The target was a winged helix-turn-helix domain-containing protein from Bacteroidales.

Target sequence: MNTQDAILQGLLNNTTVGQTGITKHMLLLWAQALEPSIKDGLEVGLAISQLVYDGYLVKLNPNQKPIYFERVQ

Starting antibody Fv, numbered sequentially along each chain: VH: EVQLVQSGAEVKKPGASVKVSCKASGYTFDTYNIHWVRQAPGQGLEWIGGIIPVVDEPFYRRKFQGRVTMTADTSTSTVYMELSSLRSEDTAVYYCARSLFKRPDGTYWGQGTLVTVSS VL: DVQVTQSPSSLSASVGDRVTITCRSSESIQNRRRYNTFSWYLHKPGKAPQLLIYEISNRRSGVPDRFSGSGSGTDFTLTISSLQPEDFATYYCQQDKDGYLTFGQGTKVEIK

Predicted starting complex, target first:
Amino acid sequence: MNTQDAILQGLLNNTTVGQTGITKHMLLLWAQALEPSIKDGLEVGLAISQLVYDGYLVKLNPNQKPIYFERVQ
Amino acid sequence: EVQLVQSGAEVKKPGASVKVSCKASGYTFDTYNIHWVRQAPGQGLEWIGGIIPVVDEPFYRRKFQGRVTMTADTSTSTVYMELSSLRSEDTAVYYCARSLFKRPDGTYWGQGTLVTVSS
Amino acid sequence: DVQVTQSPSSLSASVGDRVTITCRSSESIQNRRRYNTFSWYLHKPGKAPQLLIYEISNRRSGVPDRFSGSGSGTDFTLTISSLQPEDFATYYCQQDKDGYLTFGQGTKVEIK
């Protein structure tokens, strides 16, 4: 299972539409449950950016730290 | 219309730093990544690095690791590239370019910024 | 780091000629777990680079049919089937390996 598919499926398995408070770390852990070989790094960041592009996630507050997402579909 | 507008030309001495800005408009800033590419006189295009604004994560070509810093300001839709310890071989036109992972057909480029490093 | 070797470095051709430019990568683009692909750019002095071909063979919208890309593994080709006066420029191939970009050194195409 590639990193992008694991990140998406982990999101879908562990959240509902409208859920907030989602972090990069949560997305990583959910993906690692599906594909244990996934490591934090550029590939995970790219996968999250793809989820935002595809309309699954929206960043809740620009320039806020830590970064939180909402699942929108 | 998608636009990337870069800051103006810079003249620097060796050992100084330069910070080039790239202001994006015409799209949702967090949905795309920004790359920086340069071209020295008489040379080809050279990739420096990029940034993923939505997770605030830069990534750099190894050659530039330790000398380059890329940042994004989502509230102003602007990315910055700072290159330190400048040398004469850093004289180049610096471009920012928007791209999406796995969808390179969405790529757009800024107009370029000339950085001249001379003693 | 990936290295990409582009040839020729320059060429002169007449309007109507078929032009072929090649790139060779130090690493194959075949990887089921990683995004790895090849693109071609056109660059004219004083202008930003322009994407011509992405994902090996796909023309970007608005790019004329005379441009085509092909290749697999480590070897990639851009062909201009009938060179036009507006095609004199420097052409670059570019490998994208999981967001890390590598350009060939460029091919300057000059019209006789």
């Amino acid at each position: 299972m590639n990193t992008q598919d694991a990140i998406l499926q982990g999101l879908l398995n562990n959240t509902t539409v409208g859920q907030t408070g989602i972090t990069k770390h949560m997305l990583l852990l959910w993906a690692q449950a599906l594909e244990p070989s996934i490591k934090d790094g550029l590939e995970v960041g790219l996968a999250i950016s793809q989820l935002v592009y595809d309309g699954y996630l929206v960043k809740l507050n620009p320039n806020q730290k830590p970064i939180y997402f909402e699942r929108v579909q | 219309e998608v636009q990337l507008v870069q800051s103006g030309a810079e003249v620097k001495k060796p050992g100084a730093s330069v910070k080039v800005s790239c202001k994006a408009s015409g799209y949702t800033f967090d949905t795309y990544n920004i790359h920086w590419v340069r071209q020295a006189p008489g040379q080809g295009l050279e990739w420096i690095g990029g940034i993923i604004p939505v997770v605030d994560e830069p990534f750099y070509r190894r050659k530039f690791q330790g000398r380059v810093t890329m940042t994004a300001d989502t509230s102003t839709s602007t990315v910055y590239m700072e290159l330190s310890s400048l040398r004469s071989e850093d004289t180049a036109v610096y471009y920012c370019a928007r791209s999406l992972f796995k969808r390179p057909d969405g790529t757009y480029w800024g107009q370029g910024t000339l950085v001249t490093v001379s003693s | 780091d990936v290295q990409v070797t582009q040839s020729p470095s320059s060429l002169s051709a007449s309007v109507g000629d078929r032009v072929t430019i090649t790139c060779r990568s130090s690493e194959s683009i075949q990887n089921r777990r990683r995004y790895n692909t090849f693109s071609w750019y056109l660059h004219k002095p004083g202008k930003a680079p322009q994407l011509l071909i992405y994902e090996i063979s796909n023309r970007r919208s608005g790019v004329p049919d005379r441009f085509s890309g092909s290749g697999s593994g480590t070897d990639f080709t851009l062909t201009i089937s009938s060179l036009q006066p507006e095609d004199f420029a420097t052409y670059y191939c570019q490998q994208d390996k999981d967001g890390y970009l590598t350009f060939g050194q460029g091919t300057k195409v000059e019209i006789k």

All the structures and binding outcomes here came from computation, and none was measured.

The first mutant combined heavy-chain V54D, L100V and F101W, and was predicted to bind worse than the starting design. Heavy-chain Val54, in CDR-H2, had nestled among target Ser49, Val52, Lys59 and Phe69, while Leu100 and Phe101 in CDR-H3 had rested on target Tyr53 and Leu46, respectively. The mutant could not be placed reliably, so its contacts were unknown. Burying a charge in the valine's largely greasy site was one plausible cost.

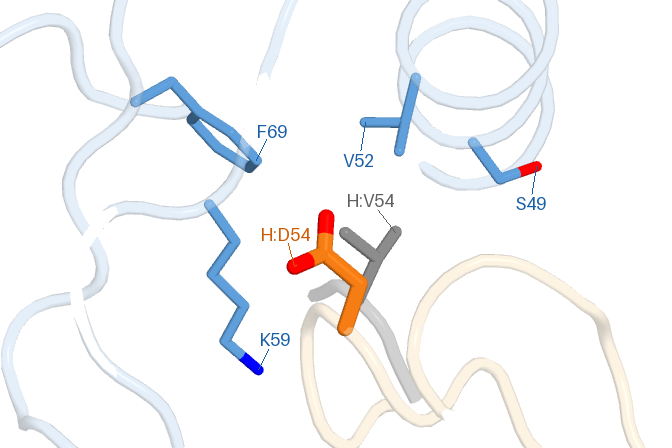
Heavy-chain V54D laid onto the earlier pose, with the old side chain gray, the new one orange, and target Ser49, Val52, Lys59 and Phe69 blue. Here and below, any dashes link polar atoms that lie close in one sampled model; the description keeps to bonds found in a majority of the models.

Heavy-chain D30W and F59W with light-chain Y100L made a poorer predicted binder. In the parent, still the starting design, heavy-chain Asp30 formed a salt bridge with target Lys59, and both replaced aromatics leaned on target Leu42. No dependable pose emerged, but tryptophan could not have preserved that charge pair.

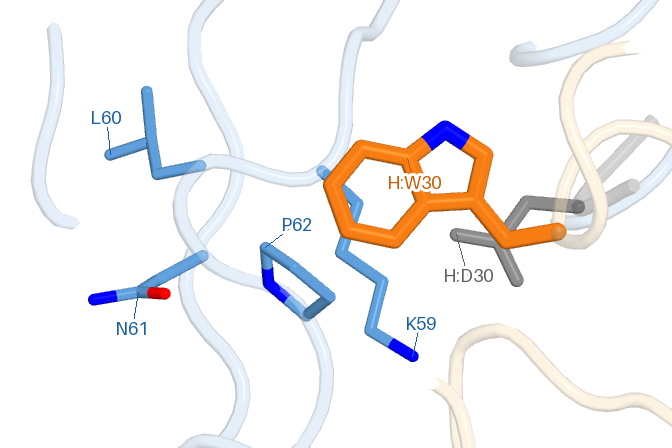
Heavy-chain D30W overlaid on the parent's pose near target Lys59, Leu60, Asn61 and Pro62.

On its own, heavy-chain V54Y was predicted to bind worse. The valine's fit against target Val52 and Phe69 gave way to an uncertain placement of the antibody. A site suited to a compact, branched side chain probably lacked room for a phenol ring.

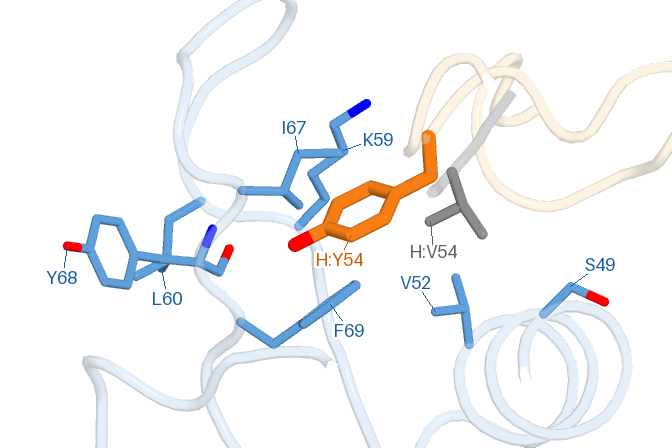
Heavy-chain V54Y overlaid on the parent's pose among target Ser49, Val52, Lys59, Ile67 and Phe69.

Pairing heavy-chain I52W with V55Q gave a poorer predicted binder. These CDR-H2 residues had lain along a target helix, Ile52 against its Gly45 and Leu46, and Val55 against its Ile48. The new contacts could not be established, though extra bulk or polarity might have disturbed this close, nonpolar fit.

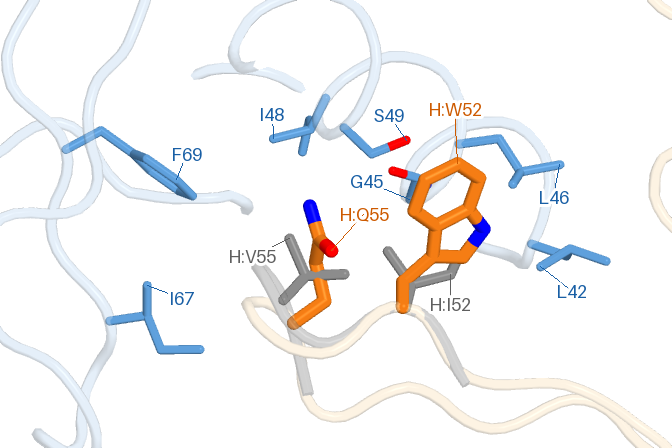
Heavy-chain I52W and V55Q laid onto the parent's pose beside target Leu42, Gly45, Leu46 and Ile48.

The mutant carrying heavy-chain N33Y and light-chain R33D was predicted to bind better, and became the parent. In CDR-H1, asparagine had only grazed the target, whereas tyrosine packed against target Leu42 and Leu46. In CDR-L1, a loosely engaged arginine gave way to an aspartate that hydrogen-bonded to the side chain and backbone of target Thr3, although it sat against the like-charged target Glu43. Either gain could have outweighed the packing lost elsewhere, including that of heavy-chain Tyr32 and Leu100 on target Tyr53.

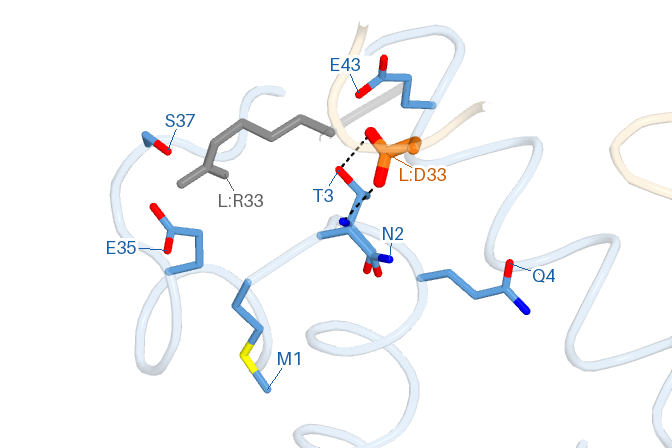
Light-chain R33D with target Met1, Asn2, Thr3, Gln4 and Glu43.

With heavy-chain V54W and R103W plus light-chain R32A, the antibody was predicted to bind far worse. In the parent, heavy-chain Val54 touched target Ile48, Ser49 and Phe69, heavy-chain Arg103 engaged target Gln50 and Tyr53, and light-chain Arg32 reached target Asn2 and Ser37. The mutant's pose was unresolved. Crowding at heavy-chain position 54 would fit the earlier tyrosine result, but that replacement was not isolated.

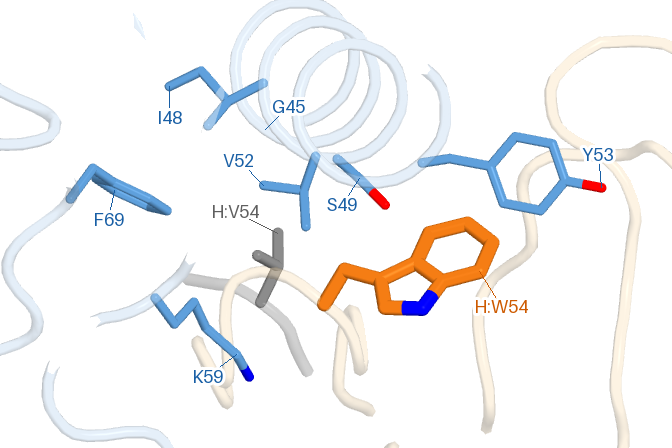
Heavy-chain V54W among target Ile48, Ser49, Val52 and Phe69.

Heavy-chain I52E and R103Y, together with light-chain D33N, produced a much poorer predicted binder. Heavy-chain Ile52 had covered target Leu42 and Gly45, a surface offering little to a carboxylate. The other replacements put hydrogen bonds to target Gln50 and Thr3 at risk. There was no trustworthy pose to show which contacts survived.

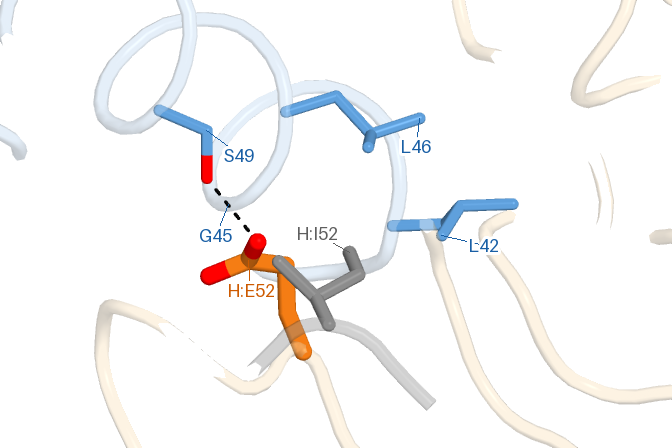
Heavy-chain I52E beside target Leu42, Gly45, Leu46 and Ser49.

Light-chain D33N alone was predicted to bind worse. Asparagine lost the hydrogen bonds to target Thr3 and merely brushed target Glu43, while neighbouring light-chain Arg32 let go of target Asn2 and Ser37. A carboxylate is a strong acceptor for backbone amides and hydroxyls, and that anchoring seemed to matter more than relief from the nearby negative charge.

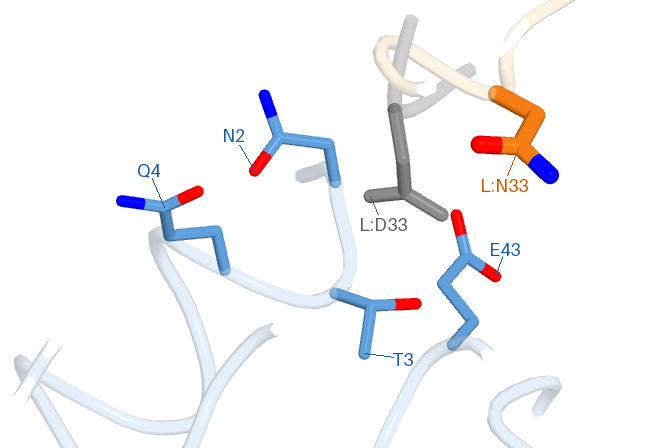
Light-chain D33N near target Asn2, Thr3, Gln4 and Glu43.

The single replacement heavy-chain R103W was predicted to bind about as well as the parent, and was not kept. Arginine had hydrogen-bonded to target Gln50 and lain against target Tyr53, while tryptophan packed against both. The broad ring may have made up for the missing hydrogen bond.

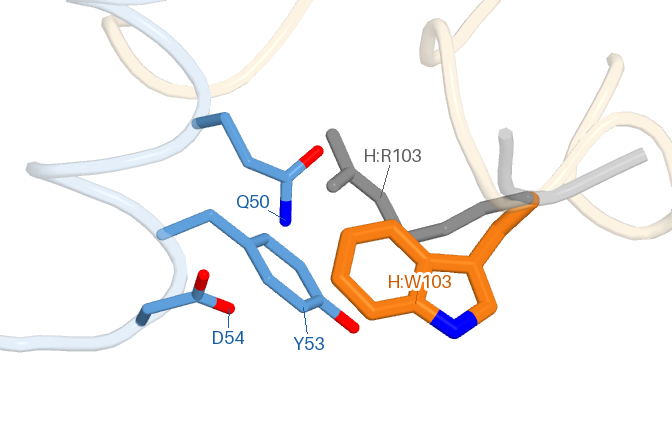
Heavy-chain R103W with target Gln50, Tyr53 and Asp54.

Heavy-chain L100H yielded a better predicted binder and was carried forward. The parent's leucine had no lasting contact with the target, and histidine only skimmed target Leu46, Ser49 and Gln50. Elsewhere, light-chain Tyr100 regained packing against target Leu42. A polar ring may have suited this partly polar stretch of helix, though such light contacts did not fully explain the gain.

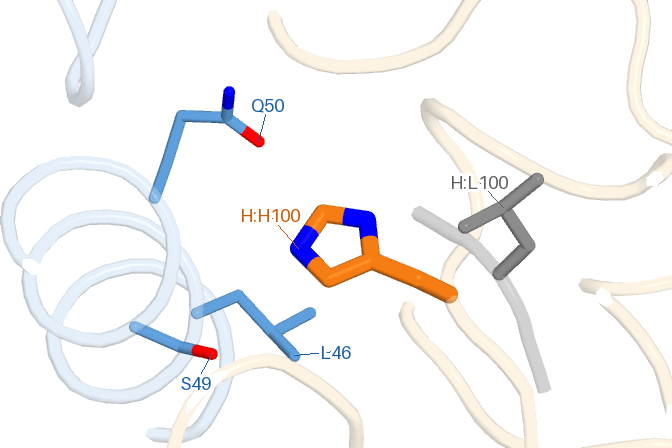
Heavy-chain L100H facing target Leu46, Ser49 and Gln50.

A mutant with heavy-chain T31D, V54Y and H100L was predicted to bind far worse. Heavy-chain Thr31 had sat against target Val52 and Tyr53, with a backbone hydrogen bond to target Ser49, and the mutant had no reliable pose to compare. Since it both undid the helpful histidine and repeated an unfavorable tyrosine, the aspartate's own effect remained unknown.

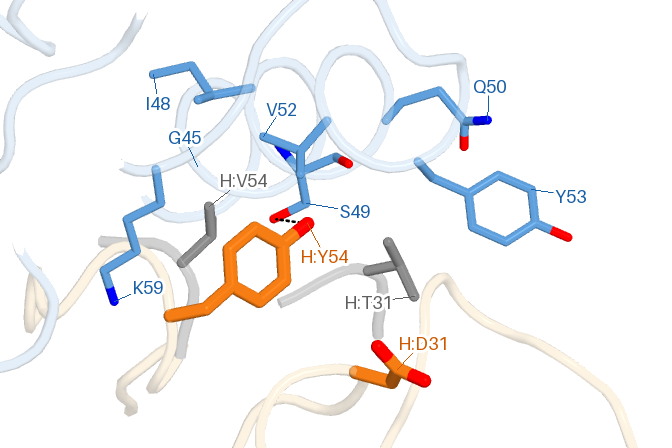
Heavy-chain V54Y and T31D near target Ile48, Ser49, Val52, Tyr53 and Lys59.

Heavy-chain Y33E, F101G and K102R together made a far better predicted binder, and all three passed into the parent. Heavy-chain Arg102 settled against target Gln4, which lysine had hardly reached, and heavy-chain Val55 picked up target Gly45. Yet both aromatic rings that had packed against target Leu46 were gone, with glutamate making only glancing contact and glycine none that lasted. Heavy-chain Val54 also lost a backbone hydrogen bond to target Lys59. The contacts did not account for so large a gain, though glycine may have let CDR-H3 sit more comfortably.

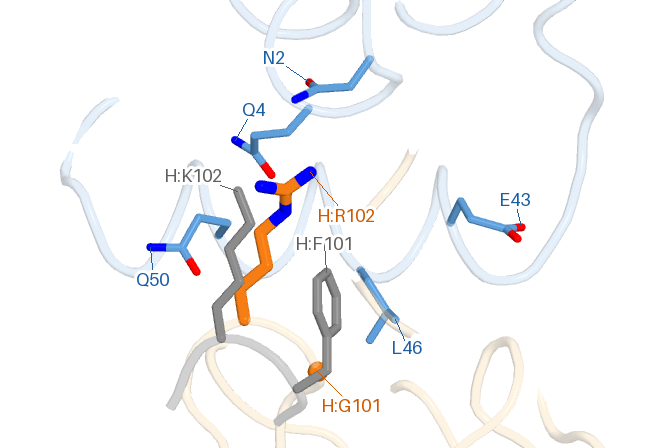
Heavy-chain K102R and F101G with target Asn2, Gln4, Glu43, Leu46 and Gln50.

Combining heavy-chain D30W and V55D with light-chain D33Q gave a much poorer predicted binder. The original residues had supplied, respectively, the salt bridge to target Lys59, packing against target Lys24, Gly45 and Ile48, and the hydrogen bonds to target Thr3. The mutant found no convincing placement, perhaps because separate anchors were disturbed at once.

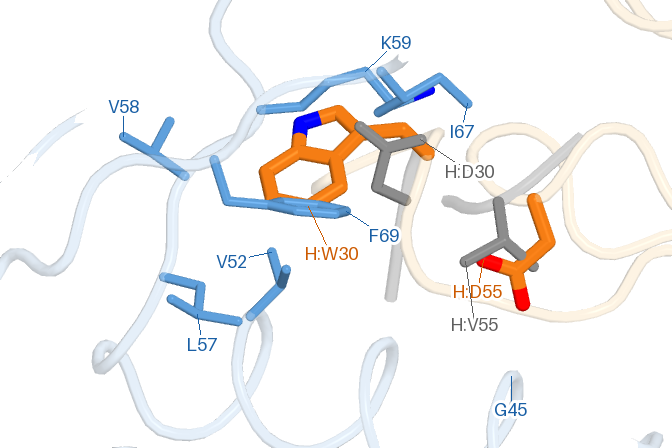
Heavy-chain D30W and V55D overlaid on the parent's pose near target Gly45, Val52, Lys59 and Phe69.

The light-chain pair D33N and Y100S was predicted to bind far worse. Neither new residue stayed in touch with the target, so the bonds to target Thr3 and the tyrosine's cover of target Leu42 both disappeared. Heavy-chain Val55 and His100 also lost contacts, and gains at target Tyr53 and Lys59 evidently did not compensate. Serine was probably too short to stand in for the ring.

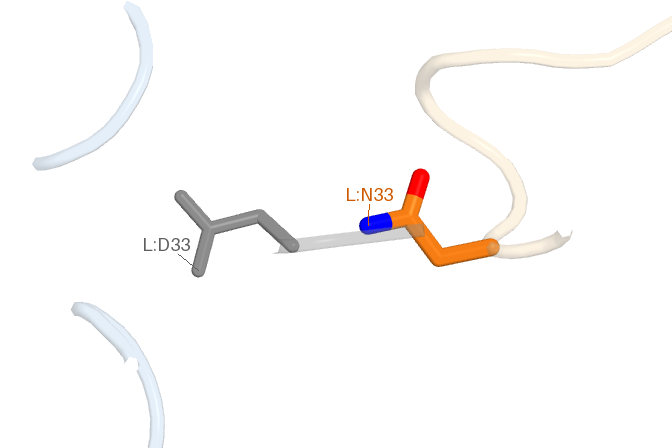
Light-chain D33N, with the old binder laid onto the new pose and no target residue close enough to draw.

Light-chain T37S, F38L and D98T made a better predicted binder, which became the parent. Positions 37 and 38 in CDR-L1 had no stable target contact before or after. In CDR-L3, threonine removed a negative charge from beside target Glu43 while scarcely touching it. Light-chain Arg34 now packed against that glutamate, light-chain Tyr35 hydrogen-bonded to target Asn2, and heavy-chain His100 bonded to target Ser49, which lost its backbone hydrogen bonds with heavy-chain Asp30 and Thr31. Reduced repulsion was a reasonable explanation, but indirect effects of the other replacements could not be excluded.

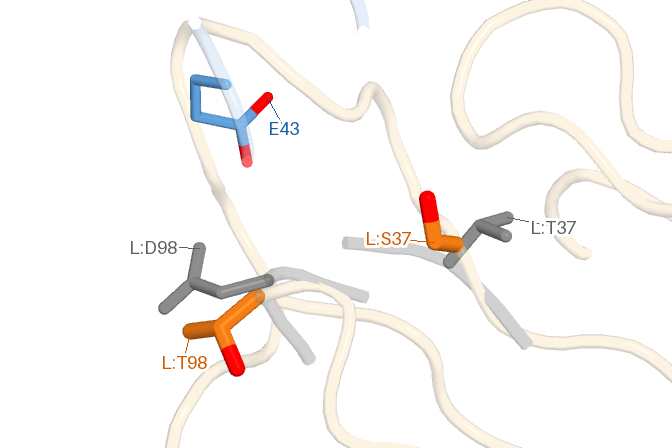
Light-chain D98T and T37S with target Glu43.

Heavy-chain E33V and R102H plus light-chain D33S resulted in a far poorer predicted binder. Valine, like the glutamate before it, only brushed target Leu46. Histidine gave up the arginine's packing on target Gln4, and serine kept none of the aspartate's contacts with target Thr3 and Glu43. Light-chain Arg32 and Arg34 lost packing too, again suggesting that the aspartate helped hold its loop against the target.

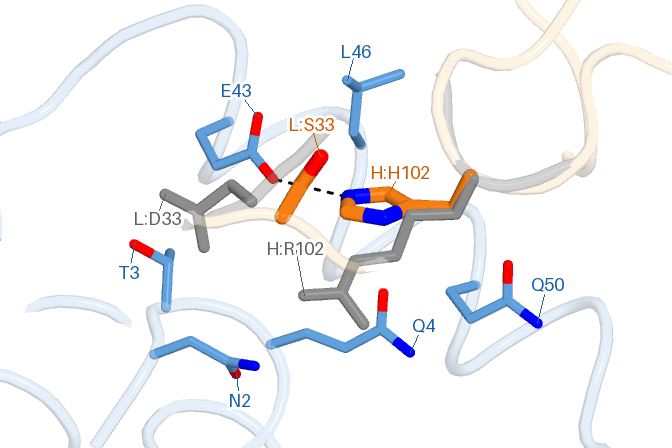
Light-chain D33S and heavy-chain R102H near target Asn2, Thr3, Gln4, Glu43 and Gln50.

The mutant bearing heavy-chain V55M and R103Q and light-chain Y35N was predicted to bind much worse. Methionine kept the valine's partners and added target Phe69, but heavy-chain Asp30 lost its salt bridge, and heavy-chain Pro53 its backbone hydrogen bond, to target Lys59. Glutamine bonded to target Tyr53 in place of Gln50, and asparagine dropped the bond to target Asn2. The longer methionine may have displaced its neighbours, although any of the three could have contributed.

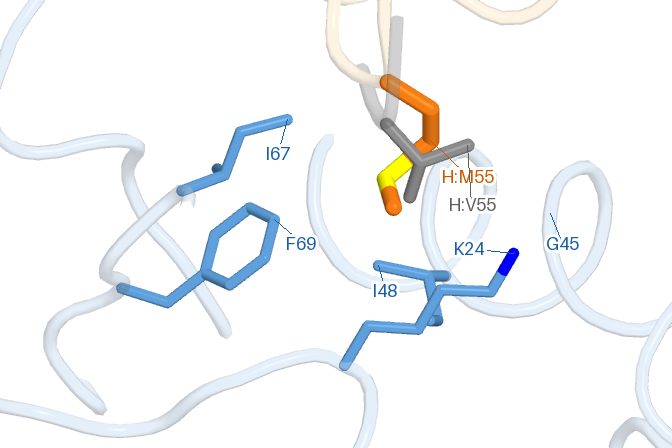
Heavy-chain V55M among target Lys24, Gly45, Ile48, Ile67 and Phe69.

With light-chain Y35F, T98D and Y100P, the design was a far poorer predicted binder. Phenylalanine, lacking the hydroxyl, traded the hydrogen bond to target Asn2 for packing against target Leu46. Aspartate returned a negative charge to the side of target Glu43, while proline still touched target Leu42. Some contacts formed elsewhere, but heavy-chain His100 lost its hold on target Leu46 and Ser49, suggesting that the disturbance had spread across both chains.

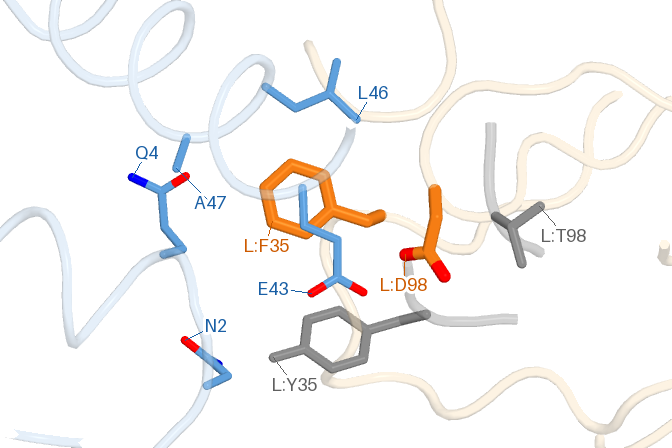
Light-chain T98D and Y35F near target Asn2, Gln4, Glu43 and Leu46.

The best design overall carried heavy-chain N33E, L100H, F101G and K102R, and light-chain R33D, T37S, F38L and D98T. It was predicted to bind far better than the starting antibody, and its interface was modelled with confidence.

Final sequence: VH: EVQLVQSGAEVKKPGASVKVSCKASGYTFDTYEIHWVRQAPGQGLEWIGGIIPVVDEPFYRRKFQGRVTMTADTSTSTVYMELSSLRSEDTAVYYCARSHGRRPDGTYWGQGTLVTVSS VL: DVQVTQSPSSLSASVGDRVTITCRSSESIQNRDRYNSLSWYLHKPGKAPQLLIYEISNRRSGVPDRFSGSGSGTDFTLTISSLQPEDFATYYCQQDKTGYLTFGQGTKVEIK

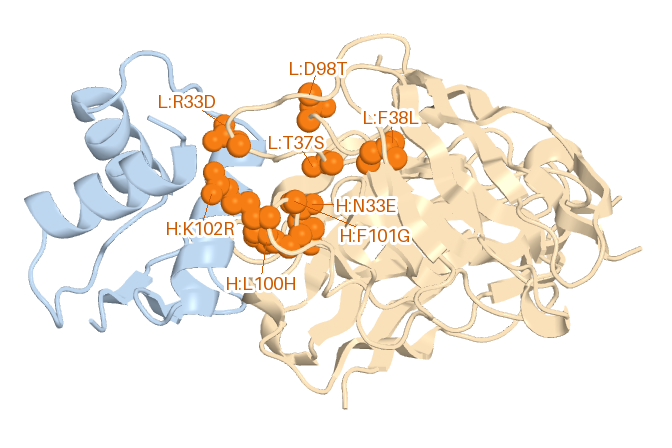
The whole final complex, with the target pale blue, the binder pale orange and the side chains that differ from the start as orange spheres.

Against this target, the predictions favored compact hydrophobic side chains at heavy-chain Ile52, Val54 and Val55, covering target Leu42, Gly45, Ile48 and Phe69, with the rings of heavy-chain Phe59 and light-chain Tyr100 also on Leu42. Around that patch, heavy-chain Asp30, Asp56 and Glu57 paired with target Lys59, Lys65 and Lys24, and heavy-chain framework residues 73 to 75 hydrogen-bonded to target Asn63. Of these polar positions, only Asp30 was varied, and never alone.

In CDR-H3, the predictions preferred histidine to leucine at position 100, where it ended up hydrogen-bonding to target Leu46 and Ser49. Heavy-chain Glu33, Gly101 and Arg102 were favored as a set, and heavy-chain position 103 accepted arginine or tryptophan over target Gln50 and Tyr53. On the light chain, the clearest preference was Asp33 bonded to target Thr3. The best design also had light-chain Arg34 paired with target Glu43, light-chain Tyr35 bonded to target Asn2, and a neutral residue at light-chain position 98.

The predictions argued most directly against a bulky aromatic at heavy-chain position 54 and against replacing light-chain Asp33, even with asparagine. On the weaker evidence of combined replacements, they also discouraged putting charge or extra bulk into the hydrophobic CDR-H2 patch, giving up the light-chain tyrosines at 35 and 100, and placing an acid at light-chain position 98 beside target Glu43.